# A helical minibinder against a bacteriophage protein

The starting design was an 86-residue minibinder that laid its first and third helices against the target, a bacteriophage protein from Enterobacterales.

Target sequence: MSKPEITLEEMKQHCRIDDDYDDAILTVYADAALEVCQQHIGKRFDDGLSFTPAIKVGCLMYISLLYENREMVGSYGLKEVPLTIDSLWSTYRDVGVY

Starting design: SPEKRRRRRKTLAVMFIMTDKILAAYKAGDLSDKVRKKLEKEMDELFEEYGISPDDRAFIRETMKILFDSLAELLAAIKAEERRRQ

In silico complex, binder last:
Amino acid sequence: MSKPEITLEEMKQHCRIDDDYDDAILTVYADAALEVCQQHIGKRFDDGLSFTPAIKVGCLMYISLLYENREMVGSYGLKEVPLTIDSLWSTYRDVGVY
Amino acid sequence: SPEKRRRRRKTLAVMFIMTDKILAAYKAGDLSDKVRKKLEKEMDELFEEYGISPDDRAFIRETMKILFDSLAELLAAIKAEERRRQ
């Protein structure tokens, strides 16, 4: 199984960050994104779901949105998943083999 | 910084728009090279519309290529499974 990993470097590239001031909150956002995407897909990375590049891009976009709205959003995530990200992750709901 | 915030917002907007377009093509069952080239042209138009910097263009292009390729692989796998059942 693919091990889900979203590095600080990857998050900083997507969020256009050039310092380490927000490293702790980014780590919280990465954990939130991984959990939210599994809940939305209805599968777990340790039980049949591969951490594909498409899923990872969706997570990074979600993290970028959380970061953009961090003063209006709590440290643990958005209330609702944006439609685009929901649609992206939903492509994996019914795929038995992939 | 207000400048970094505007830059981030522009990048995110273009990525969301392009992701919606790729997903529409995926749902239509067609992530061919013809569709890729069409979407690349549409992405270039968005870069001009939103005033995306050259460095951010390169980043968005690479990210959208990764997304497209990953979904094209998924679509191909689904079609192969459907043919196997027939």

All structures and binding outcomes described here were computed, not measured.

Helix 1 began with a basic stretch, in which Lys4 paired with the target's Asp18, and Arg5, Arg8 and Arg9 gathered around its Glu68. Further along, Leu12 and Phe16 covered a largely nonpolar target patch including Met61 and Leu65. Helix 3 ran from the target's Arg16, past Ala54 and Leu88, to Tyr98. Each candidate was made from the template, meaning the best design up to that point.

## The Arg16 edge and helix 3

The first candidate put lysine in place of the binder's Arg7, with no predicted effect on binding. Arg7 had sat near the target's Arg16, a pairing of like charges. Lysine kept the charge and made no lasting contact, so apparently little had changed. The template kept arginine.

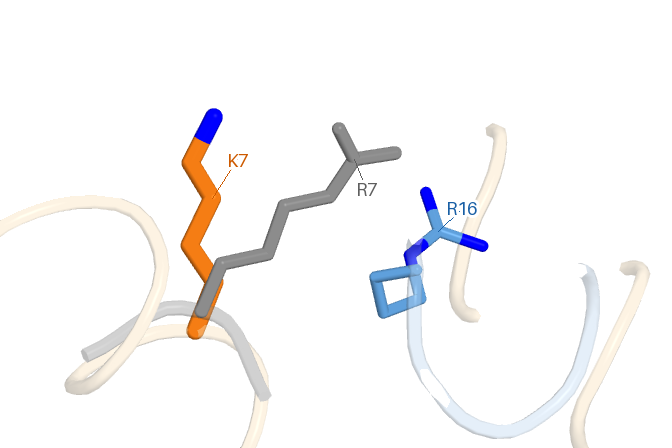
Lysine in place of Arg7 near the target's Arg16, with the old side chain gray, the new one orange and the target's residues blue. These views use one predicted model apiece and draw its polar contacts as dashes; the discussion ignores those that don't recur across predictions.

With leucine in place of Phe59 and asparagine in place of Leu67, the binder was predicted to suffer a large loss of binding. Leu59 still met the target's Gln13 and His14, and added Arg16. But where Leu67 had nestled against the target's Ala54 and Leu88, Asn67 only grazed them, and the binder's Ser70 lost its hydrogen bond to the Ala54 backbone. A polar amide on that nonpolar surface seemed the likelier culprit, though this pair could not prove it. Both edits were dropped.

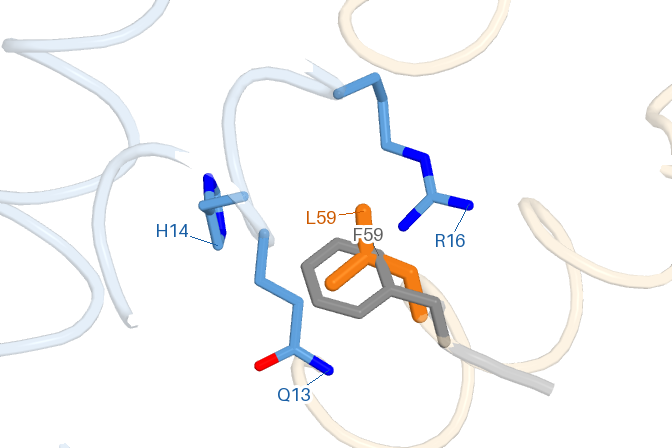
Leucine in place of Phe59, with the target's Gln13, His14 and Arg16.

Set against the template, a candidate with serine in place of Leu74 ranked about level for predicted binding. Leucine had leaned on the target's Tyr92, Val95 and Tyr98, whereas the small serine just brushed Tyr92. Those hydrophobic contacts seemed to be worth little, and the template stayed as it was.

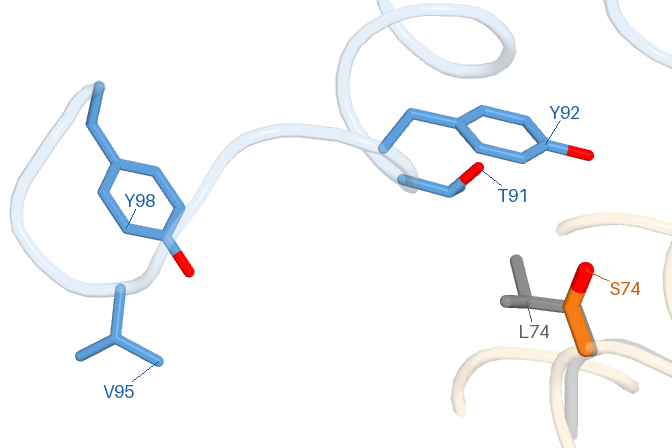
Serine in place of Leu74, with the target's Thr91, Tyr92, Val95 and Tyr98.

The computed effect of valine in place of Ile66 was neutral. Both side chains only skimmed the target's Pro53 and Val57, so removing one carbon probably gave up little. The edit was not kept.

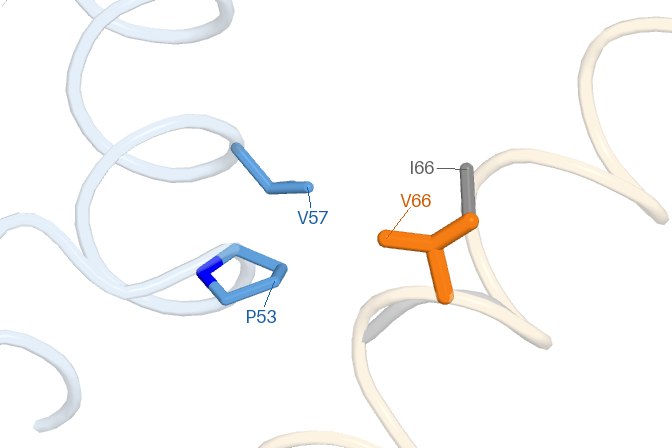
Valine in place of Ile66, beside the target's Pro53 and Val57.

Taking on glutamine in place of Phe59 and isoleucine in place of Ser70 brought a large loss of predicted binding. Phe59 had rested on the target's Gln13 and His14, and Ser70 had fitted against Pro53 while hydrogen-bonding to the Ala54 backbone. Isoleucine is bulkier and has no hydroxyl, and glutamine is far more polar than phenylalanine. Either could have hurt, but the candidate could not be placed reliably on the target, so there were no new contacts to interpret. It was discarded.

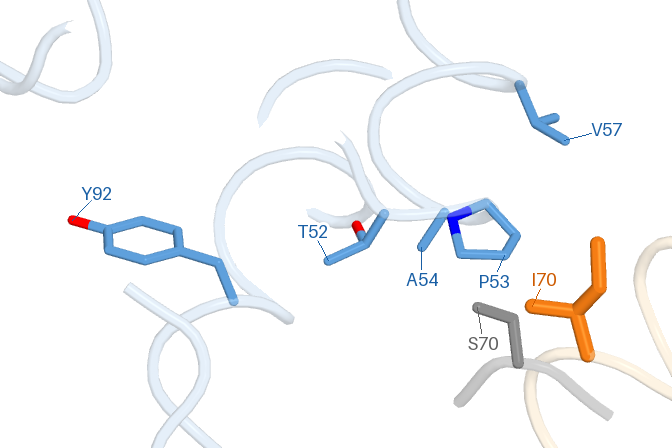
Isoleucine in place of Ser70, with the target's Thr52, Pro53, Ala54, Val57 and Tyr92.

## The middle of helix 1 and the Thr91 patch

The candidate with tyrosine in place of Phe16 and glutamine in place of Asp20 ranked below the template for predicted binding. Gln20 preserved the hydrogen bond to the target's Thr84. Tyr16 kept the target's Met61, Pro82, Thr84 and Ile85 but lost Leu65, and the binder's Leu12 slipped off Ser64. The added hydroxyl may have suited this greasy patch poorly, although the longer glutamine could also have contributed. Neither edit was retained.

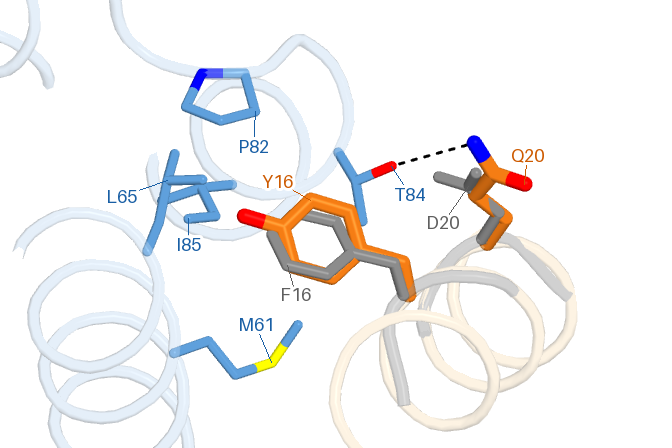
Tyrosine in place of Phe16 and glutamine in place of Asp20, with the target's Met61, Leu65, Pro82, Thr84 and Ile85.

Methionine in place of Phe16, together with arginine in place of Leu74, had a favorable predicted effect. Met16 covered less of the target than the ring had, keeping Thr84 and Ile85, while the binder's Leu12 and Thr19 moved into contact with Met61. Arg74 gave up the target's Val95 and Tyr98, stayed against Tyr92 and made a hydrogen bond to the Thr91 backbone. A flexible methionine may have let helix 1 settle, and arginine may have anchored helix 3, but the credit could not be divided. This candidate became the template.

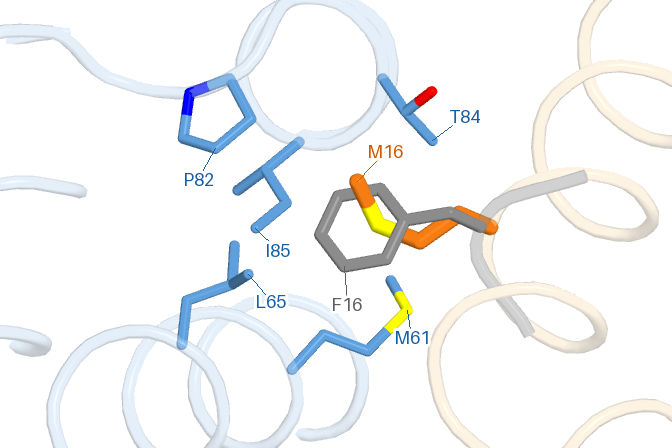
Methionine in place of Phe16, with the target's Met61, Leu65, Pro82, Thr84 and Ile85.

Giving the binder methionine in place of Tyr26 produced an improvement in predicted binding. Both residues lay against the target's Thr91, and the new contact appeared elsewhere, between the binder's Met15 and the target's Met61. A slimmer side chain perhaps let the helix sit better, though the local contacts did not explain the gain. Met26 joined the template.

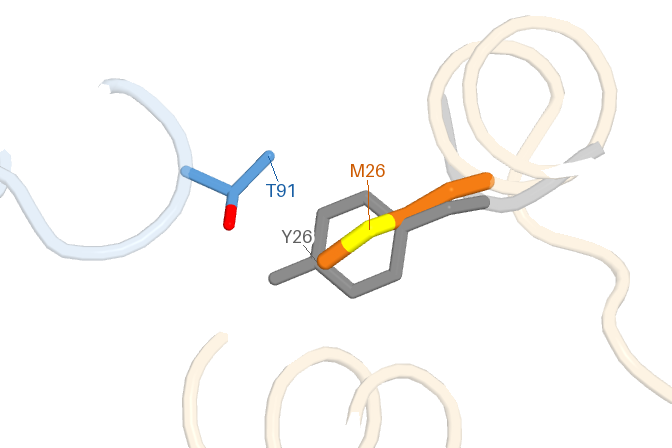
Methionine in place of Tyr26, beside the target's Thr91.

A candidate with tryptophan in place of Leu12 and isoleucine in place of Arg74 ranked far below the template for predicted binding. Leu12 had fitted among the target's Met61, Ser64 and Leu65. Tryptophan hydrogen-bonded to the Met61 backbone but nestled only against Leu65, and the binder's Met15 and Thr19 lost contacts, as though the large ring had propped the helix away. Ile74 touched the target's Tyr92 and Val95 but could not bond to Thr91. Both edits were plausible causes, and both were dropped.

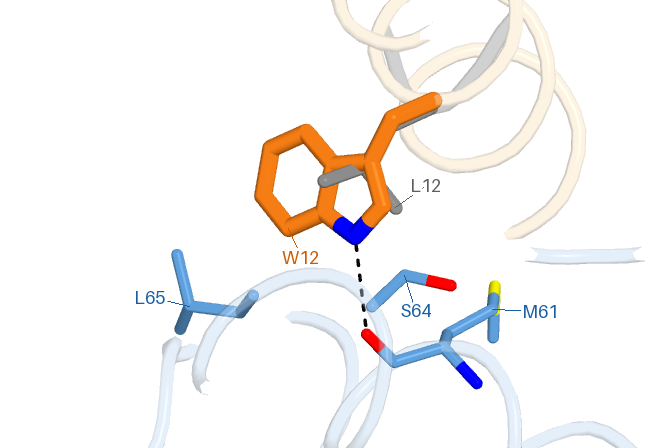
Tryptophan in place of Leu12, with the target's Met61, Ser64 and Leu65.

## Around the target's His14

Tried alone, leucine in place of Phe59 had no appreciable effect on predicted binding. It stayed against the target's His14 and exchanged Gln13 for Arg16, so an aromatic ring seemed unnecessary here. Although the template had changed in between, this pointed to Asn67 as the source of the second candidate's large loss. Phe59 remained.

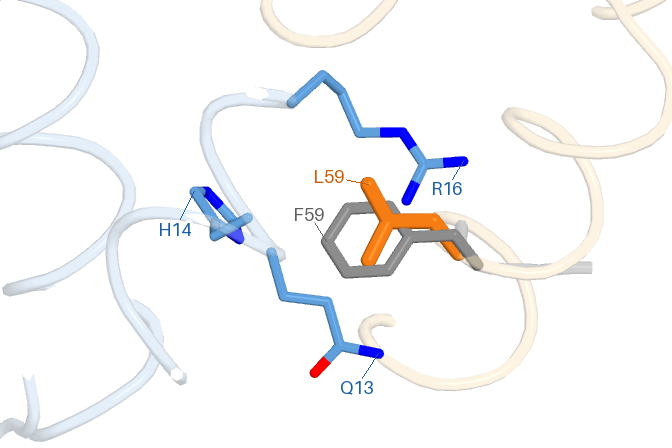
Leucine in place of Phe59, with the target's Gln13, His14 and Arg16.

With glutamine in place of Met15, binding was expected to stay much the same. Methionine had rested on the target's His14 and Met61, which glutamine hardly reached. The binder's Met16 picked up Met61, possibly making up the difference. The template kept Met15.

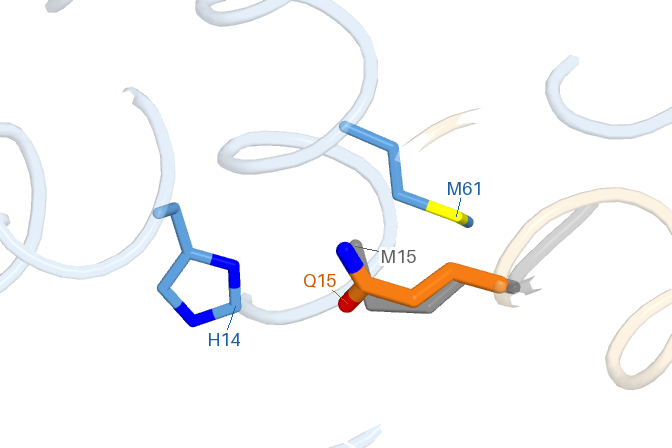
Glutamine in place of Met15, with the target's His14 and Met61.

Asparagine in place of Asp20, combined with leucine in place of Phe59, ranked alongside the template for predicted binding. Leu59 lay against the target's Gln13, His14 and Arg16. Asn20 kept the hydrogen bond to the target's Thr84, suggesting that this position did not need a negative charge. Neither edit was carried forward.

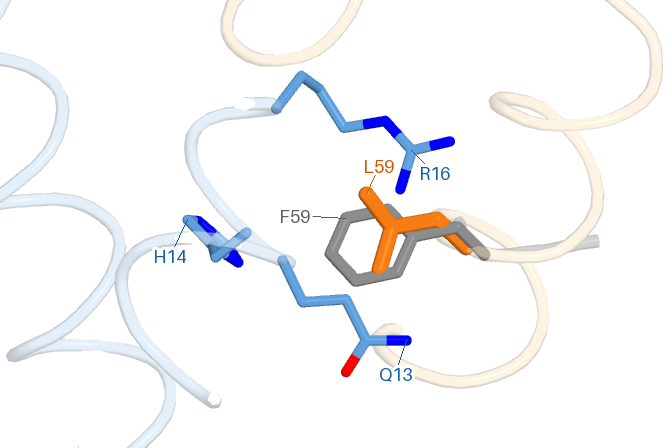
Leucine in place of Phe59, with the target's Gln13, His14 and Arg16.

## The Glu68 cluster, Thr91 and the Met61 patch

The predicted effect of methionine in place of Arg5 was negligible. In this template Arg5 touched the target's Glu68 without forming a salt bridge, and methionine made only glancing contact. The binder's Arg8 and Arg9 already paired with that glutamate, which probably left Arg5 dispensable. The template was unchanged.

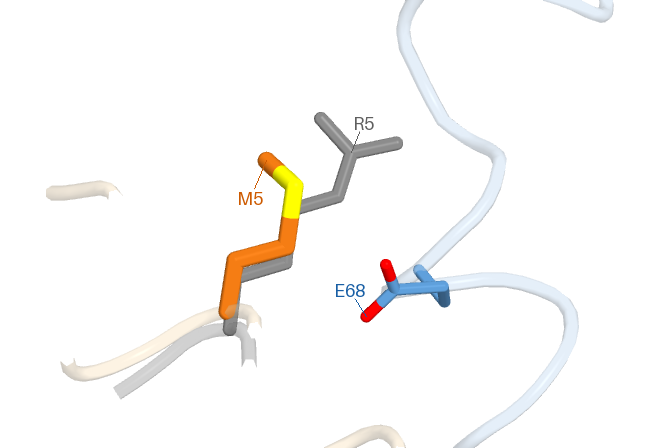
Methionine in place of Arg5, near the target's Glu68.

Putting methionine in place of Arg74 led to a loss of predicted binding. Methionine still leaned on the target's Tyr92, but the hydrogen bond to the Thr91 backbone vanished, and the binder's Met26 and Met15 lost their contacts with Thr91 and Met61, respectively. This single edit suggested that arginine's value lay in its polar tip, consistent with the earlier finding that leucine offered no more than serine. Arg74 stayed.

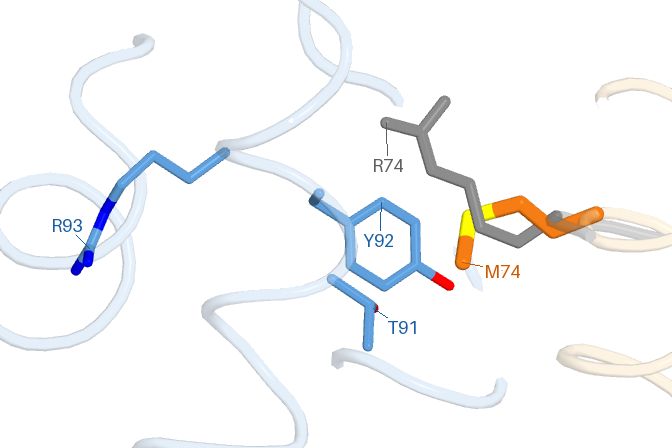
Methionine in place of Arg74, with the target's Thr91, Tyr92 and Arg93.

Compared with the template, lysine in place of Arg9 came out about even for predicted binding. It remained against the target's Glu68 but lost the salt bridge. That bridge seemed expendable, perhaps because the binder's Arg8 supplied another. The edit was not adopted.

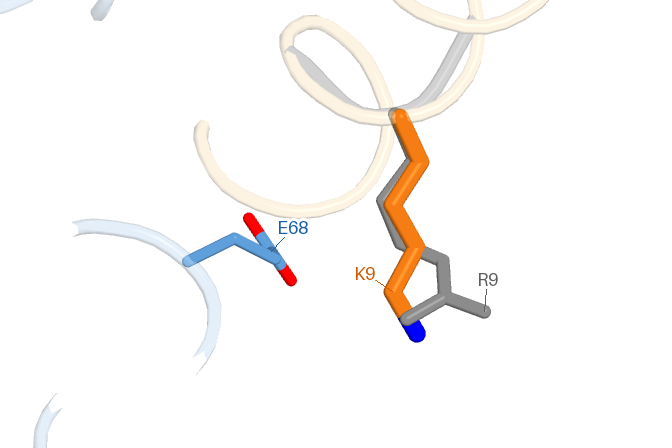
Lysine in place of Arg9, beside the target's Glu68.

Phenylalanine in place of Met16, along with lysine in place of Arg74, had an unfavorable predicted effect. In this template Met16 touched the target's Pro82 and Thr84. The ring added Met61 and Ile85, but the binder's Leu12, Met15 and Thr19 each lost contact with part of the target. Lys74 lay against the target's Thr91 and Tyr92 without the backbone hydrogen bond. The ring may have crowded its neighbors, or lysine may have been a poorer anchor despite its charge. Both edits were set aside.

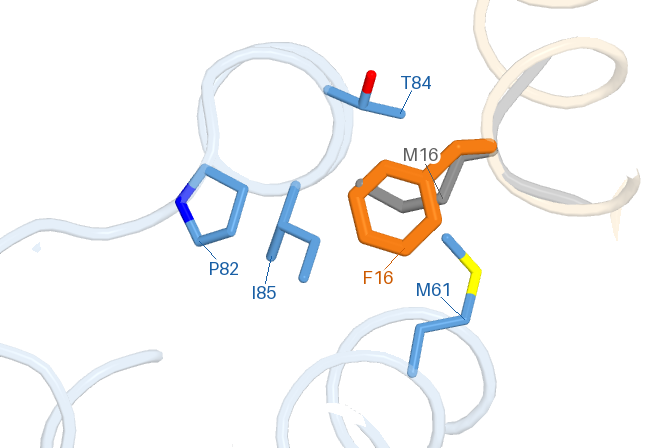
Phenylalanine in place of Met16, with the target's Met61, Pro82, Thr84 and Ile85.

With isoleucine in place of Leu12, the binder showed no real change in predicted binding. Isoleucine lost the target's Met61 but held Ser64 and Leu65, so a nonpolar side chain of the same size apparently sufficed. Leu12 was retained.

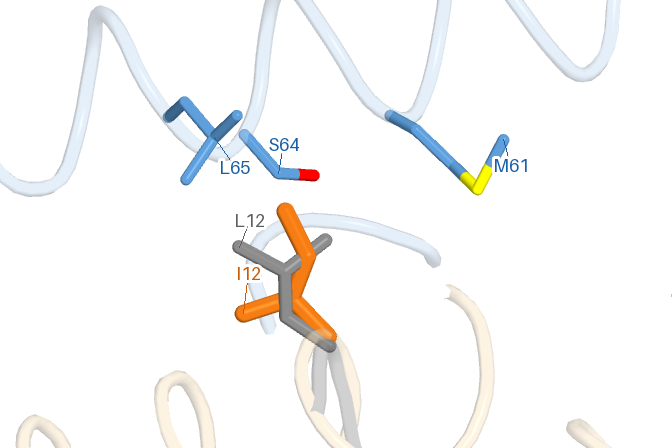
Isoleucine in place of Leu12, with the target's Met61, Ser64 and Leu65.

The candidate with lysine in place of Arg8 and alanine in place of Ser70 ranked lower than the template for predicted binding. Lys8 kept the salt bridge to the target's Glu68, but left Tyr67 and traded a hydrogen bond to the Cys15 backbone for one to the Ser64 backbone. Ala70 still fitted against the target's Pro53 and Ala54 but had no hydroxyl to bond with. Either disturbed anchor could have accounted for the loss, and neither edit was kept.

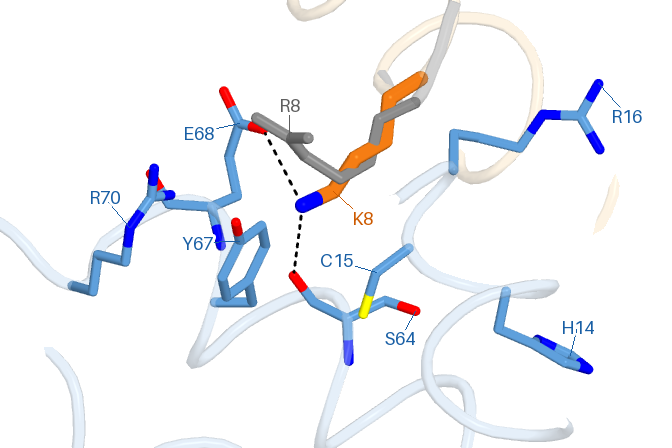
Lysine in place of Arg8, with the target's His14, Cys15, Arg16, Ser64, Tyr67, Glu68 and Arg70.

## The whole interface

The best design overall carried methionine in place of Phe16, methionine in place of Tyr26 and arginine in place of Leu74. It was predicted to bind better than the starting design, and its interface was modelled with confidence.

Final design: SPEKRRRRRKTLAVMMIMTDKILAAMKAGDLSDKVRKKLEKEMDELFEEYGISPDDRAFIRETMKILFDSLAERLAAIKAEERRRQ

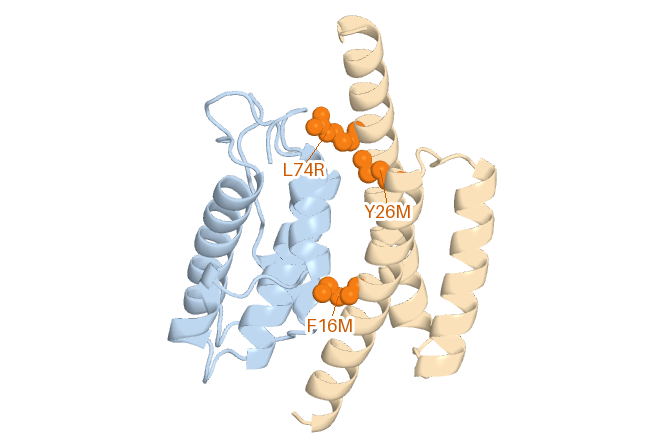
The final complex, with the target pale blue, the binder pale orange and the side chains that differ from the start shown as orange spheres.

For this target, the predictions favored a nonpolar center of moderately sized side chains. On the binder, that meant leucine or isoleucine at 12 against the target's Leu65, methionine at 26 against Thr91, and leucine at 67 against Ala54 and Leu88. Methionine at 16 was favored too, though it was never tested alone. Position 59 accepted phenylalanine or leucine beside the target's His14.

Around that center, the predictions favored hydrogen bonds to the target's backbone. The clearest was from Arg74 to Thr91, with support from paired edits only for Ser70 to Ala54 and Arg8 to Cys15. Position 20 could meet the target's Thr84 with aspartate or asparagine, while binder positions 5, 7, 9, 15 and 66 tolerated the substitutions tried.

The predictions argued most directly against swapping Arg74 for methionine, and probably against a polar residue at 67. Tryptophan at 12, tyrosine at 16, glutamine at 59 and isoleucine at 70 also warrant caution, although each was tried only alongside a second edit.